Biochemist: What is the target, and where does the antibody sit on it?

Structural biologist: It is a DUF6894 family protein from Phyllobacteriaceae, possibly just one domain. The site spans an acidic helix, neighbouring strands and loops. All structures and binding changes here are computed by a model, not measured.

Biochemist: The target sequence is: MPRYFFHVAGECARTAANSDIELPDPNAAWSEAITTCGEMIKDLDGTLPIGTDWKMEVADDDGPIFVISVRSARLR

Our starting Fv, numbered sequentially along each chain, is: VH: DVKLVESGGGLVKLGGSLKLSCAASGFTDDGIKMSWVRQTPEKRLELVAVIYKSGSIRYYPDTVKGRFTISRDNAQNTLYLQMSSLKSEDTALYYCARKEKKNGKINMYWGQGTTLTVSS VL: DVVMTQTPLSLPVSLGDQASISCRSSQSLLLDNGINLLHWYLQKPGQSPKLLIYKASIRASGVPDRFSGSGSGTDFTLKISRVEAEDLGVYFCSQSYTMFPTFGGGTKLEIK

Structure prediction before any mutation:
Amino acid sequence: MPRYFFHVAGECARTAANSDIELPDPNAAWSEAITTCGEMIKDLDGTLPIGTDWKMEVADDDGPIFVISVRSARLR
Amino acid sequence: DVKLVESGGGLVKLGGSLKLSCAASGFTDDGIKMSWVRQTPEKRLELVAVIYKSGSIRYYPDTVKGRFTISRDNAQNTLYLQMSSLKSEDTALYYCARKEKKNGKINMYWGQGTTLTVSS
Amino acid sequence: DVVMTQTPLSLPVSLGDQASISCRSSQSLLLDNGINLLHWYLQKPGQSPKLLIYKASIRASGVPDRFSGSGSGTDFTLKISRVEAEDLGVYFCSQSYTMFPTFGGGTKLEIK
Repeated sequence: MPRYFFHVAGECARTAANSDIELPDPNAAWSEAITTCGEMIKDLDGTLPIGTDWKMEVADDDGPIFVISVRSARLR
Repeated sequence: DVKLVESGGGLVKLGGSLKLSCAASGFTDDGIKMSWVRQTPEKRLELVAVIYKSGSIRYYPDTVKGRFTISRDNAQNTLYLQMSSLKSEDTALYYCARKEKKNGKINMYWGQGTTLTVSS
Repeated sequence: DVVMTQTPLSLPVSLGDQASISCRSSQSLLLDNGINLLHWYLQKPGQSPKLLIYKASIRASGVPDRFSGSGSGTDFTLKISRVEAEDLGVYFCSQSYTMFPTFGGGTKLEIK
């Protein structure tokens, strides 16, 4: 199975080490990225800092494929 | 009742390898994030590794990065720490830790720990 | 990394004394909604750490009301109004403001 790499980076978040996971195809990698971002946000239990700006990049051996960006801002 | 039980600690020579396990039971939530935390002989606490439920994101401080690998088996409710290239400064009591959210309340649970001793 | 500094490193007391332990973080732990992501643990001799206070001032389940937490931003205090023998051990502060928590160096509460 193809190998995919998941990396979290951002100005307001600590850079996390990526992990490599074997998944069947890019659709599975995208689904995994969505799930993981949800897990990270849910783990905060409502304490996400306002002004958060981080992203999750997904790559294979040929380079980056997807990105999910998470941003929060105060508007008032 | 919630319970975390670490095992697999022991005496290992410099440069050696060892795998730790942590069995979790009694939790009512998903255990979205699980961690290994070690306590040095000087009693300082240090986060060693973090893993999310999917396993896509794993974190290691620079002190262990490249030498330690965290993994989890969600079907067996078990957390692992594979350690290699062990150094004397890795000598510590290793805890697994996770939180539980139950009835809107959050608590943080630690096991009793398993001891790694690295000898020359 | 967020550096957590505790003072004092050792706090000798007599039973019944008031005790006060300080924790300072290298950056603010205060969220816009007024919550501080600072927590206190007690490690009694021979035991694993147990959560004592979370979000700076909320006592965990089963924690007596002689324990209180206060402070905001970068400076936090844990107080014990009347120290009992069961309170002896090492106290740690910890932050969860960043995605990967860090701990203070610990304060040993011990008998004079």

What does the first step, VL D32S, do?

Structural biologist: Predicted binding is improved, and this becomes the working design. Asp32 packs on target Ile50 and pairs with Arg74. Serine instead hydrogen-bonds to target Glu11, while VL Leu31 settles against Glu11 and Cys12. A small, neutral hydroxyl probably suits an acidic neighbour that aspartate would repel.

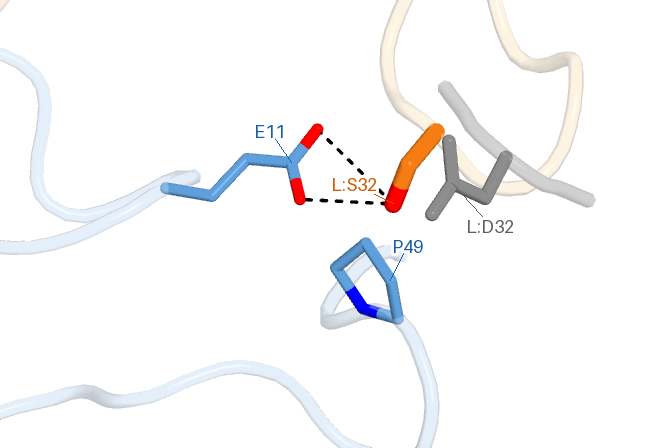
VL D32S near target Glu11 and Pro49, with the old side chain gray, the new one orange and target residues blue. Throughout, dashed lines are the polar contacts of just the one model drawn; a bond that most other predictions lack is treated as absent in the text.

Biochemist: What about VH K33D and S54N with VL L37I and F100Y?

Structural biologist: A large predicted loss, with no reliable pose from which to read new contacts. In the working design, VH Lys33 pairs with target Asp43, and VH Ser54 hydrogen-bonds to the helix. Reversing the lysine's charge could cause repulsion, but that is only an inference.

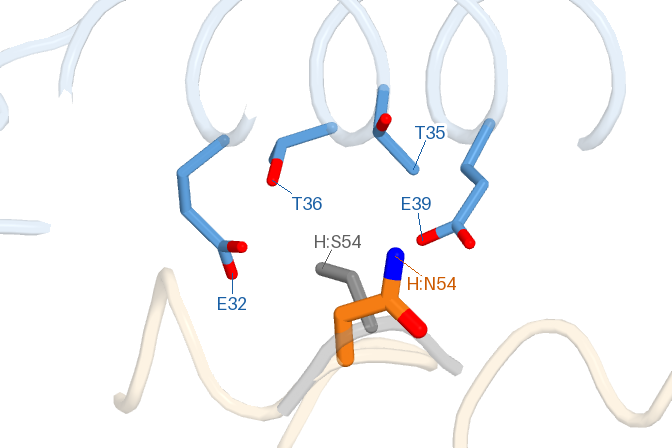
VH S54N with target Glu32, Thr35, Thr36 and Glu39.

Biochemist: And VH K53P with VL L31F, S32A and Y97F?

Structural biologist: The modelled interaction gets much weaker. VL Ala32 has no hydroxyl and loses the bonds to target Glu11, while VL Phe31 leaves Glu11 and Cys12 for Arg14 and Pro49. Releasing that loop may outweigh VH Pro53's new packing on target Glu39.

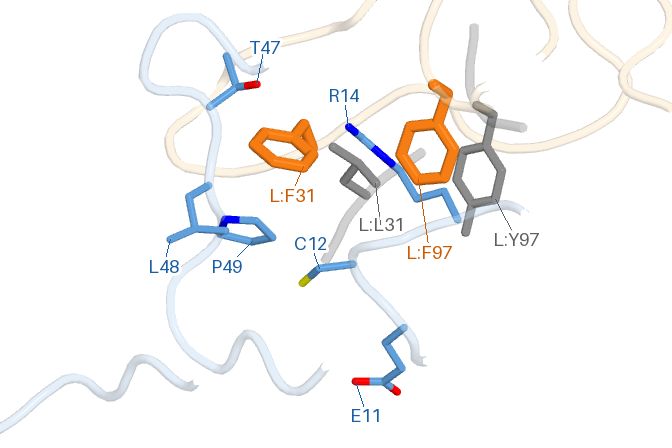
VL L31F and Y97F with target Glu11, Cys12, Arg14, Thr47 and Pro49.

Biochemist: How do VH D30Q, S54G, Y59F and K101N fare?

Structural biologist: They are predicted to be tolerated, but are not kept. Gly54 gives up serine's side-chain bonds while retaining the backbone bond to target Glu39. Phe59 adds packing on target Asn18, and Asn101 bonds to target Asp45, so gains and losses may cancel.

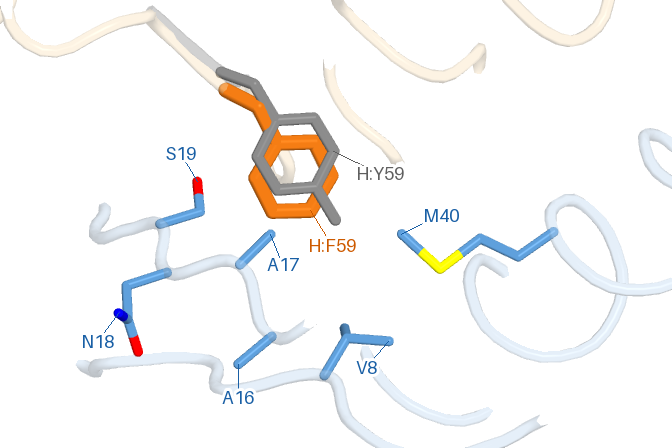
VH Y59F with target Val8, Ala17, Asn18, Ser19 and Met40.

Biochemist: Suppose we combine VH S54Y with VL S32G, L37V and Y97F?

Structural biologist: That is predicted to be very damaging. The pose shifts, VH Tyr54 lies against the helix without serine's hydrogen bonds, and VL Gly32 leaves target Glu11 for Arg74. Both chains lose polar anchors, which the new packing apparently cannot replace.

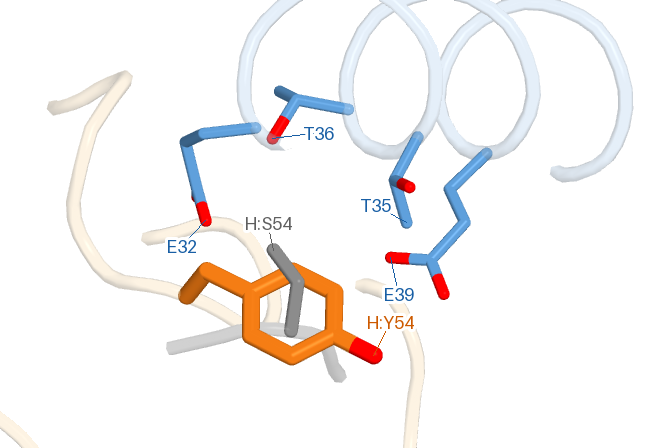
VH S54Y with target Glu32, Thr35, Thr36 and Glu39.

Biochemist: What happens with VH Y52W, S54N and R58V plus VL S96Q?

Structural biologist: Predicted binding is sharply reduced. VH Trp52 keeps target Glu39 and Met40 but loses Asp43, and VH Asn54 rests on the helix without hydrogen-bonding. VH Val58 drops the bond to target Asp20. Larger residues may fit poorly against the helix, though no mutation is isolated.

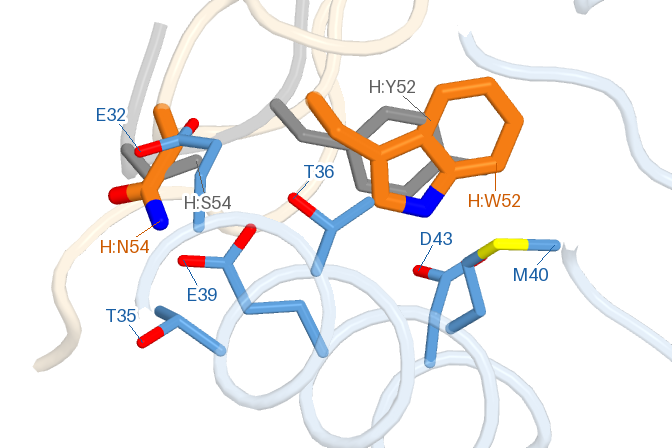
VH S54N and Y52W with target Glu32, Thr36, Glu39, Met40 and Asp43.

Biochemist: And VH Y59F paired with VL Y97D?

Structural biologist: A predicted gain, and both mutations join the working design. VL Tyr97 only grazes target Arg14, whereas aspartate forms a salt bridge with it and makes backbone bonds to Ala13 and Arg14. VH Phe59 extends its packing from target Ala17 and Met40 to Val8, Asn18 and Ser19. Charge pairing and a less polar ring on a partly hydrophobic patch could both contribute.

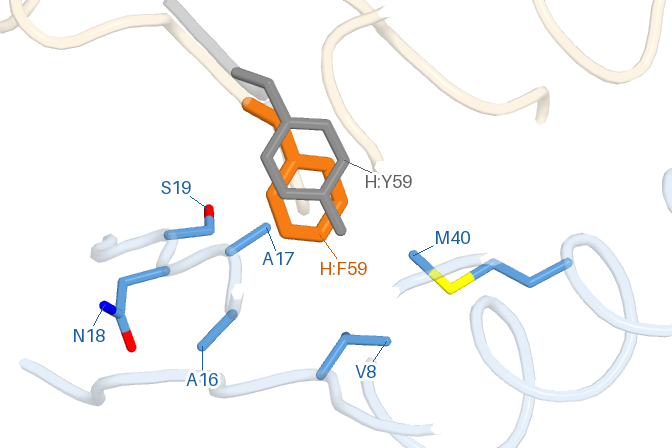
VH Y59F with target Val8, Ala17, Asn18, Ser19 and Met40.

Biochemist: What about VH S54V and R58E with VL S28R and L30K?

Structural biologist: The modelled interaction gets weaker. VH Val54 cannot make serine's side-chain bonds to target Thr36 and Glu39. Both VL positions lose their backbone bonds to target Arg14, perhaps because their new positive charges repel it.

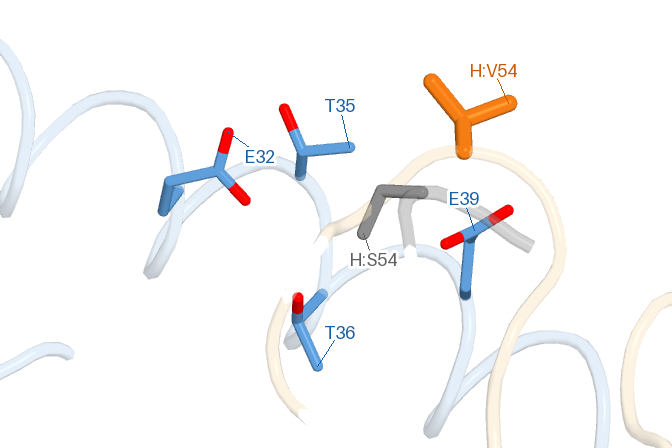
VH S54V with target Glu32, Thr35, Thr36 and Glu39.

Biochemist: How about VL S32H and M99H?

Structural biologist: The predicted loss is large. His32 keeps the bonds to target Glu11 and adds contacts, so the cause is not obvious. His99 trades target Ala17 for Thr15 and Met40, and VH Phe59 loses Ala17 and Asn18. A polar ring may disturb that shared patch.

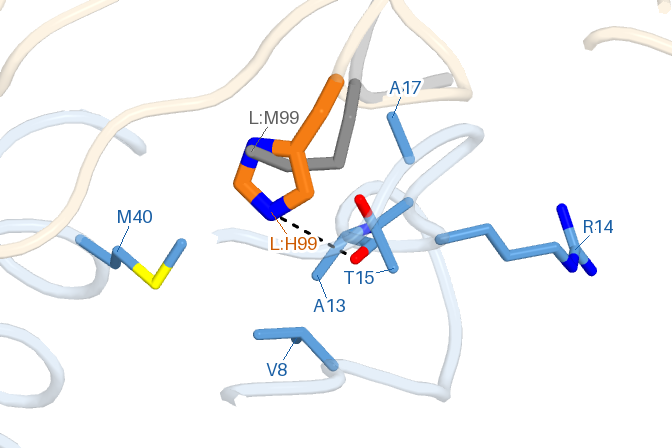
VL M99H with target Val8, Ala13, Thr15, Ala17 and Met40.

Biochemist: What does VH Y52H do alone?

Structural biologist: It greatly weakens the modelled interaction. Tyrosine packs on target Glu39 and Met40, while histidine reaches only Met40, and contacts from VH Ile32 and Phe59 also slip. Tyrosine's size and shape probably suit this stretch of helix.

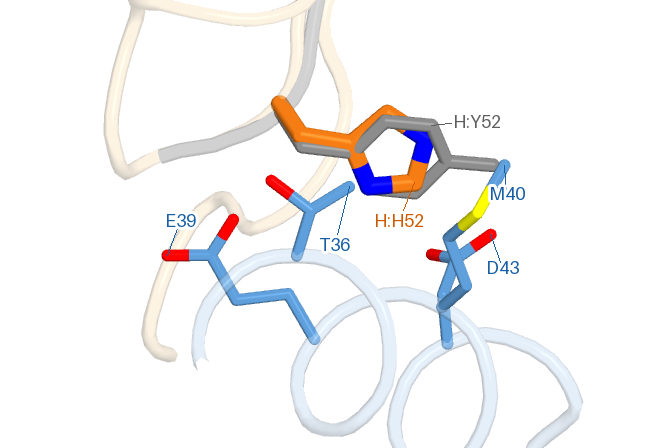
VH Y52H with target Thr36, Glu39, Met40 and Asp43.

Biochemist: And VH I32L and F59Y with VL L31T and D97Y?

Structural biologist: Predicted binding is greatly reduced. The two reversions shrink VH residue 59's packing to target Ala17 and remove the salt bridge to target Arg14. VH Leu32 keeps only target Lys42, and VL Thr31 loses target Glu11 and Cys12. The cost is probably shared.

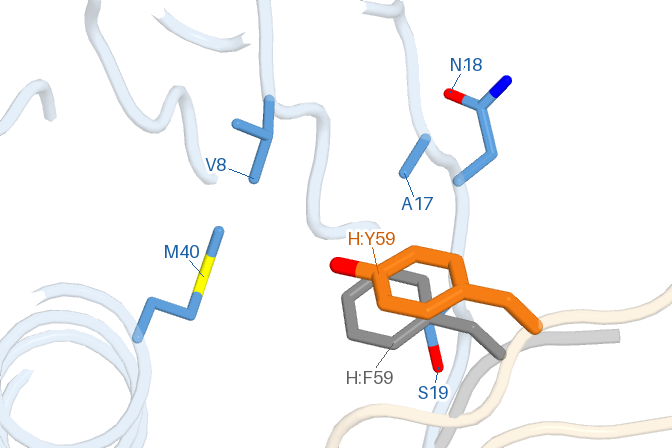
VH F59Y with target Val8, Ala17, Asn18, Ser19 and Met40.

Biochemist: What comes of VH I32P and S56K?

Structural biologist: The pair is predicted to be damaging. Proline loses most of isoleucine's packing on target Glu39, Lys42 and Asp43. Lys56 still lies against target Glu32 but lacks serine's hydrogen bond, and VH Ser54 loses target Thr36 and Glu39. The hold on the helix appears to loosen.

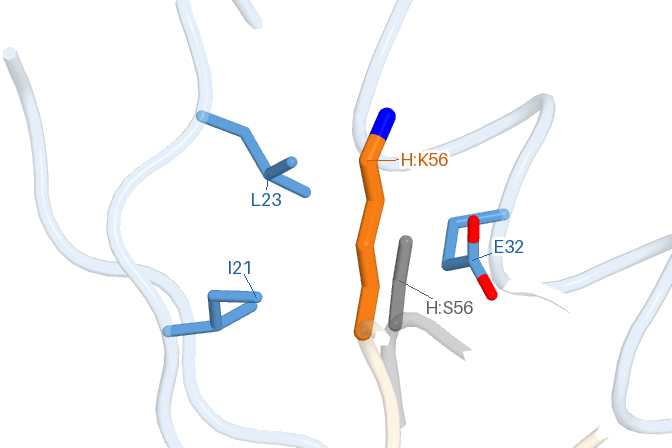
VH S56K with target Ile21, Leu23 and Glu32.

Biochemist: What if VH S56K comes with VL M99L?

Structural biologist: Predicted binding is essentially unchanged, so the working design stays. VH Lys56 again packs on target Glu32, while VL Leu99 preserves methionine's contacts with target Ala13 and Ala17 and adds Val8. Since lysine is tolerated here, proline is the likelier cause of the previous loss.

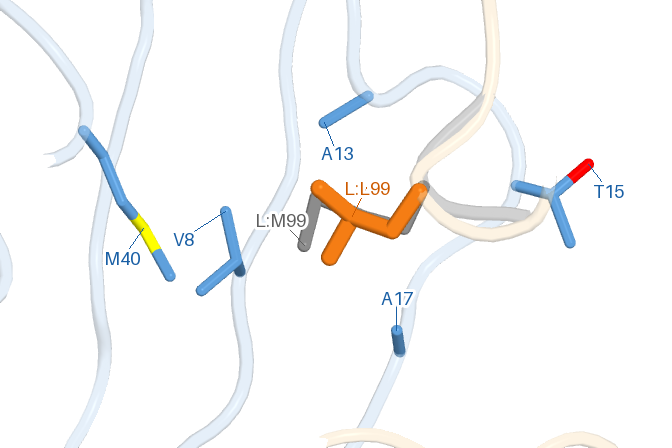
VL M99L with target Val8, Ala13, Thr15, Ala17 and Met40.

Biochemist: And VH N107D by itself?

Structural biologist: It is predicted to be tolerated, and is not carried forward. Neither residue makes a lasting target contact. Salt bridges appear elsewhere, to target Asp20 and Asp45, without a net benefit.

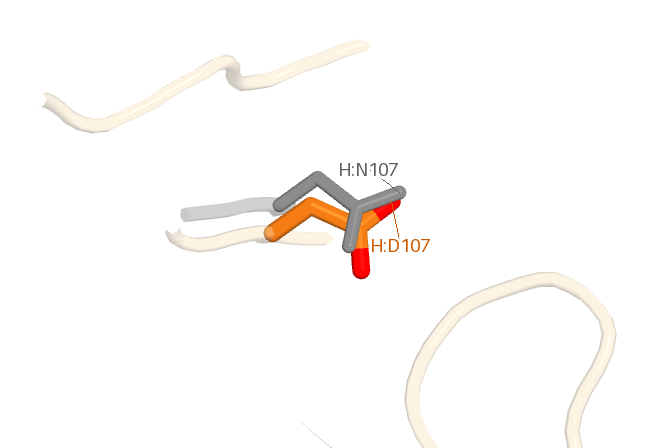
VH N107D, with no target residue close enough to be drawn.

Biochemist: How about VH I32L, I57G and K99R with VL D97Y?

Structural biologist: The modelled interaction gets far weaker. VH Leu32 and Arg99 preserve their predecessors' contacts, but the pose moves. VH Gly57 loses isoleucine's packing on target Phe6, Glu32 and Thr36, and VL Tyr97 abandons target Arg14. Those losses seem the likelier causes.

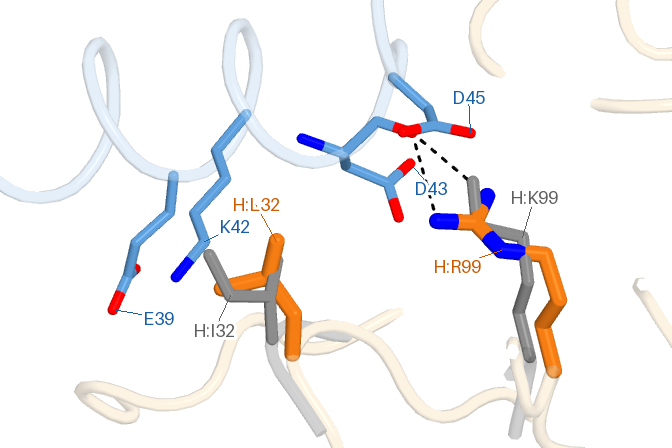
VH I32L and K99R with target Glu39, Lys42, Asp43 and Asp45.

Biochemist: What about VH Y52L with VL I35H?

Structural biologist: That brings a predicted loss. VH Leu52 still packs on target Glu39 and Met40, but VH Ser54 loses its bond to Thr36, and VL His35 largely loses isoleucine's contact with Thr47. Touching the same residues may not reproduce tyrosine's fit, although either mutation could be responsible.

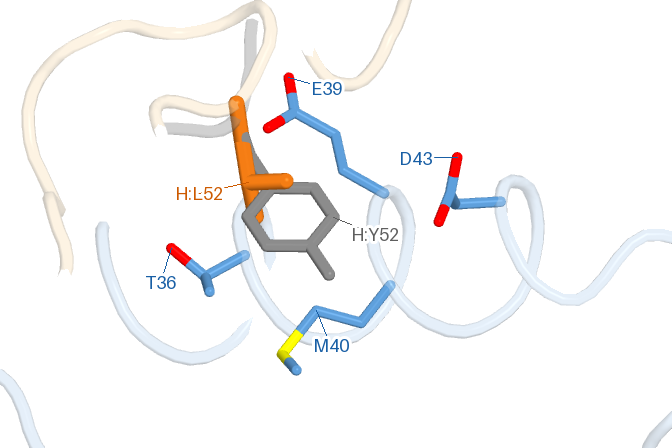
VH Y52L with target Thr36, Glu39, Met40 and Asp43.

Biochemist: And VH K53Y, S56K and R58N with VL S96D?

Structural biologist: This step is predicted to be advantageous, and all its mutations are kept. VH Tyr53 adds packing on target Glu39 to the existing backbone bond. VH Lys56 rests on target Glu32, and VH Asn58 retains the backbone bond to Ser19. VL Asp96 makes no stable contact, but VL Thr98 now engages target Cys12 and Ala13, and VH Lys65 pairs with target Asp20. No single mutation can take the credit.

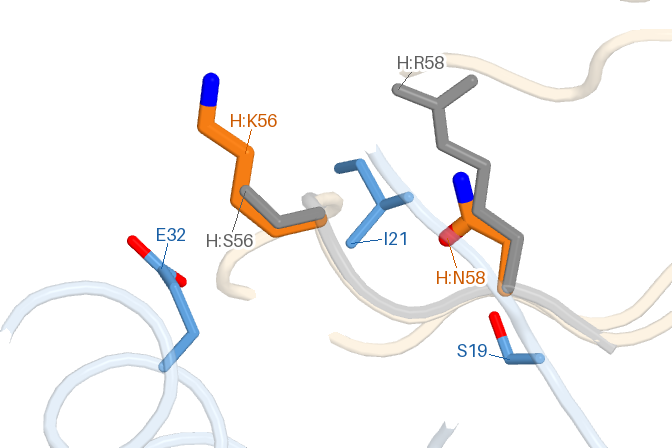
VH S56K and R58N with target Ser19, Ile21 and Glu32.

Biochemist: Which design is best overall?

Structural biologist: That one, with VH K53Y, S56K, R58N and Y59F and VL D32S, S96D and Y97D. Its predicted binding is much improved over the start, and its interface is modelled confidently.

Its sequence is: VH: DVKLVESGGGLVKLGGSLKLSCAASGFTDDGIKMSWVRQTPEKRLELVAVIYYSGKINFYPDTVKGRFTISRDNAQNTLYLQMSSLKSEDTALYYCARKEKKNGKINMYWGQGTTLTVSS VL: DVVMTQTPLSLPVSLGDQASISCRSSQSLLLSNGINLLHWYLQKPGQSPKLLIYKASIRASGVPDRFSGSGSGTDFTLKISRVEAEDLGVYFCSQDDTMFPTFGGGTKLEIK

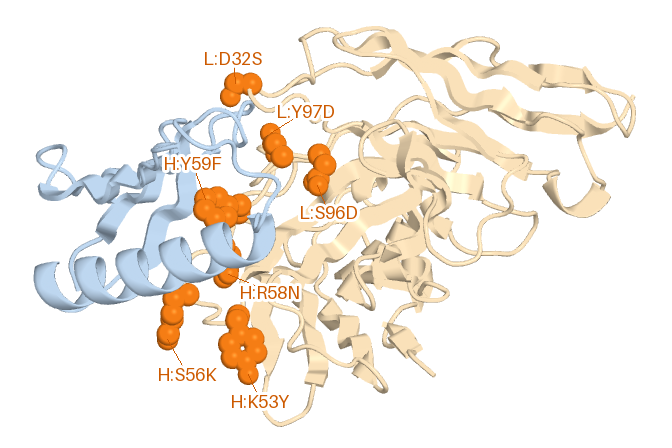
The final complex, with the target pale blue, the binder pale orange and side chains that differ from the start as orange spheres.

Biochemist: So what does this target want from a binder?

Structural biologist: On the helix, the predictions favor VH Tyr52 against target Glu39 and Met40, flanked by hydrophobic VH Ile32 and Ile57. They favor a small residue at VH 54, where serine bonds to target Thr36 and Glu39, and positive charges at VH 33 and 99 facing target Asp43. Around target Ala17 and Met40, they favor nonpolar side chains such as VH Phe59 and VL Met99.

At the loops, they favor VL Leu31 beside a small hydroxyl at VL 32 for target Glu11. Aspartate is favored at VL 97, although in the final model it contacts target Ala13 and the Thr15 backbone instead of pairing with Arg14.

The clearest thing to avoid is histidine at VH 52. Combined mutations also argue, less directly, against other replacements there, larger residues at VH 54, proline at VH 32, aspartate at VH 33, glycine at VH 57 and histidine at VL 99.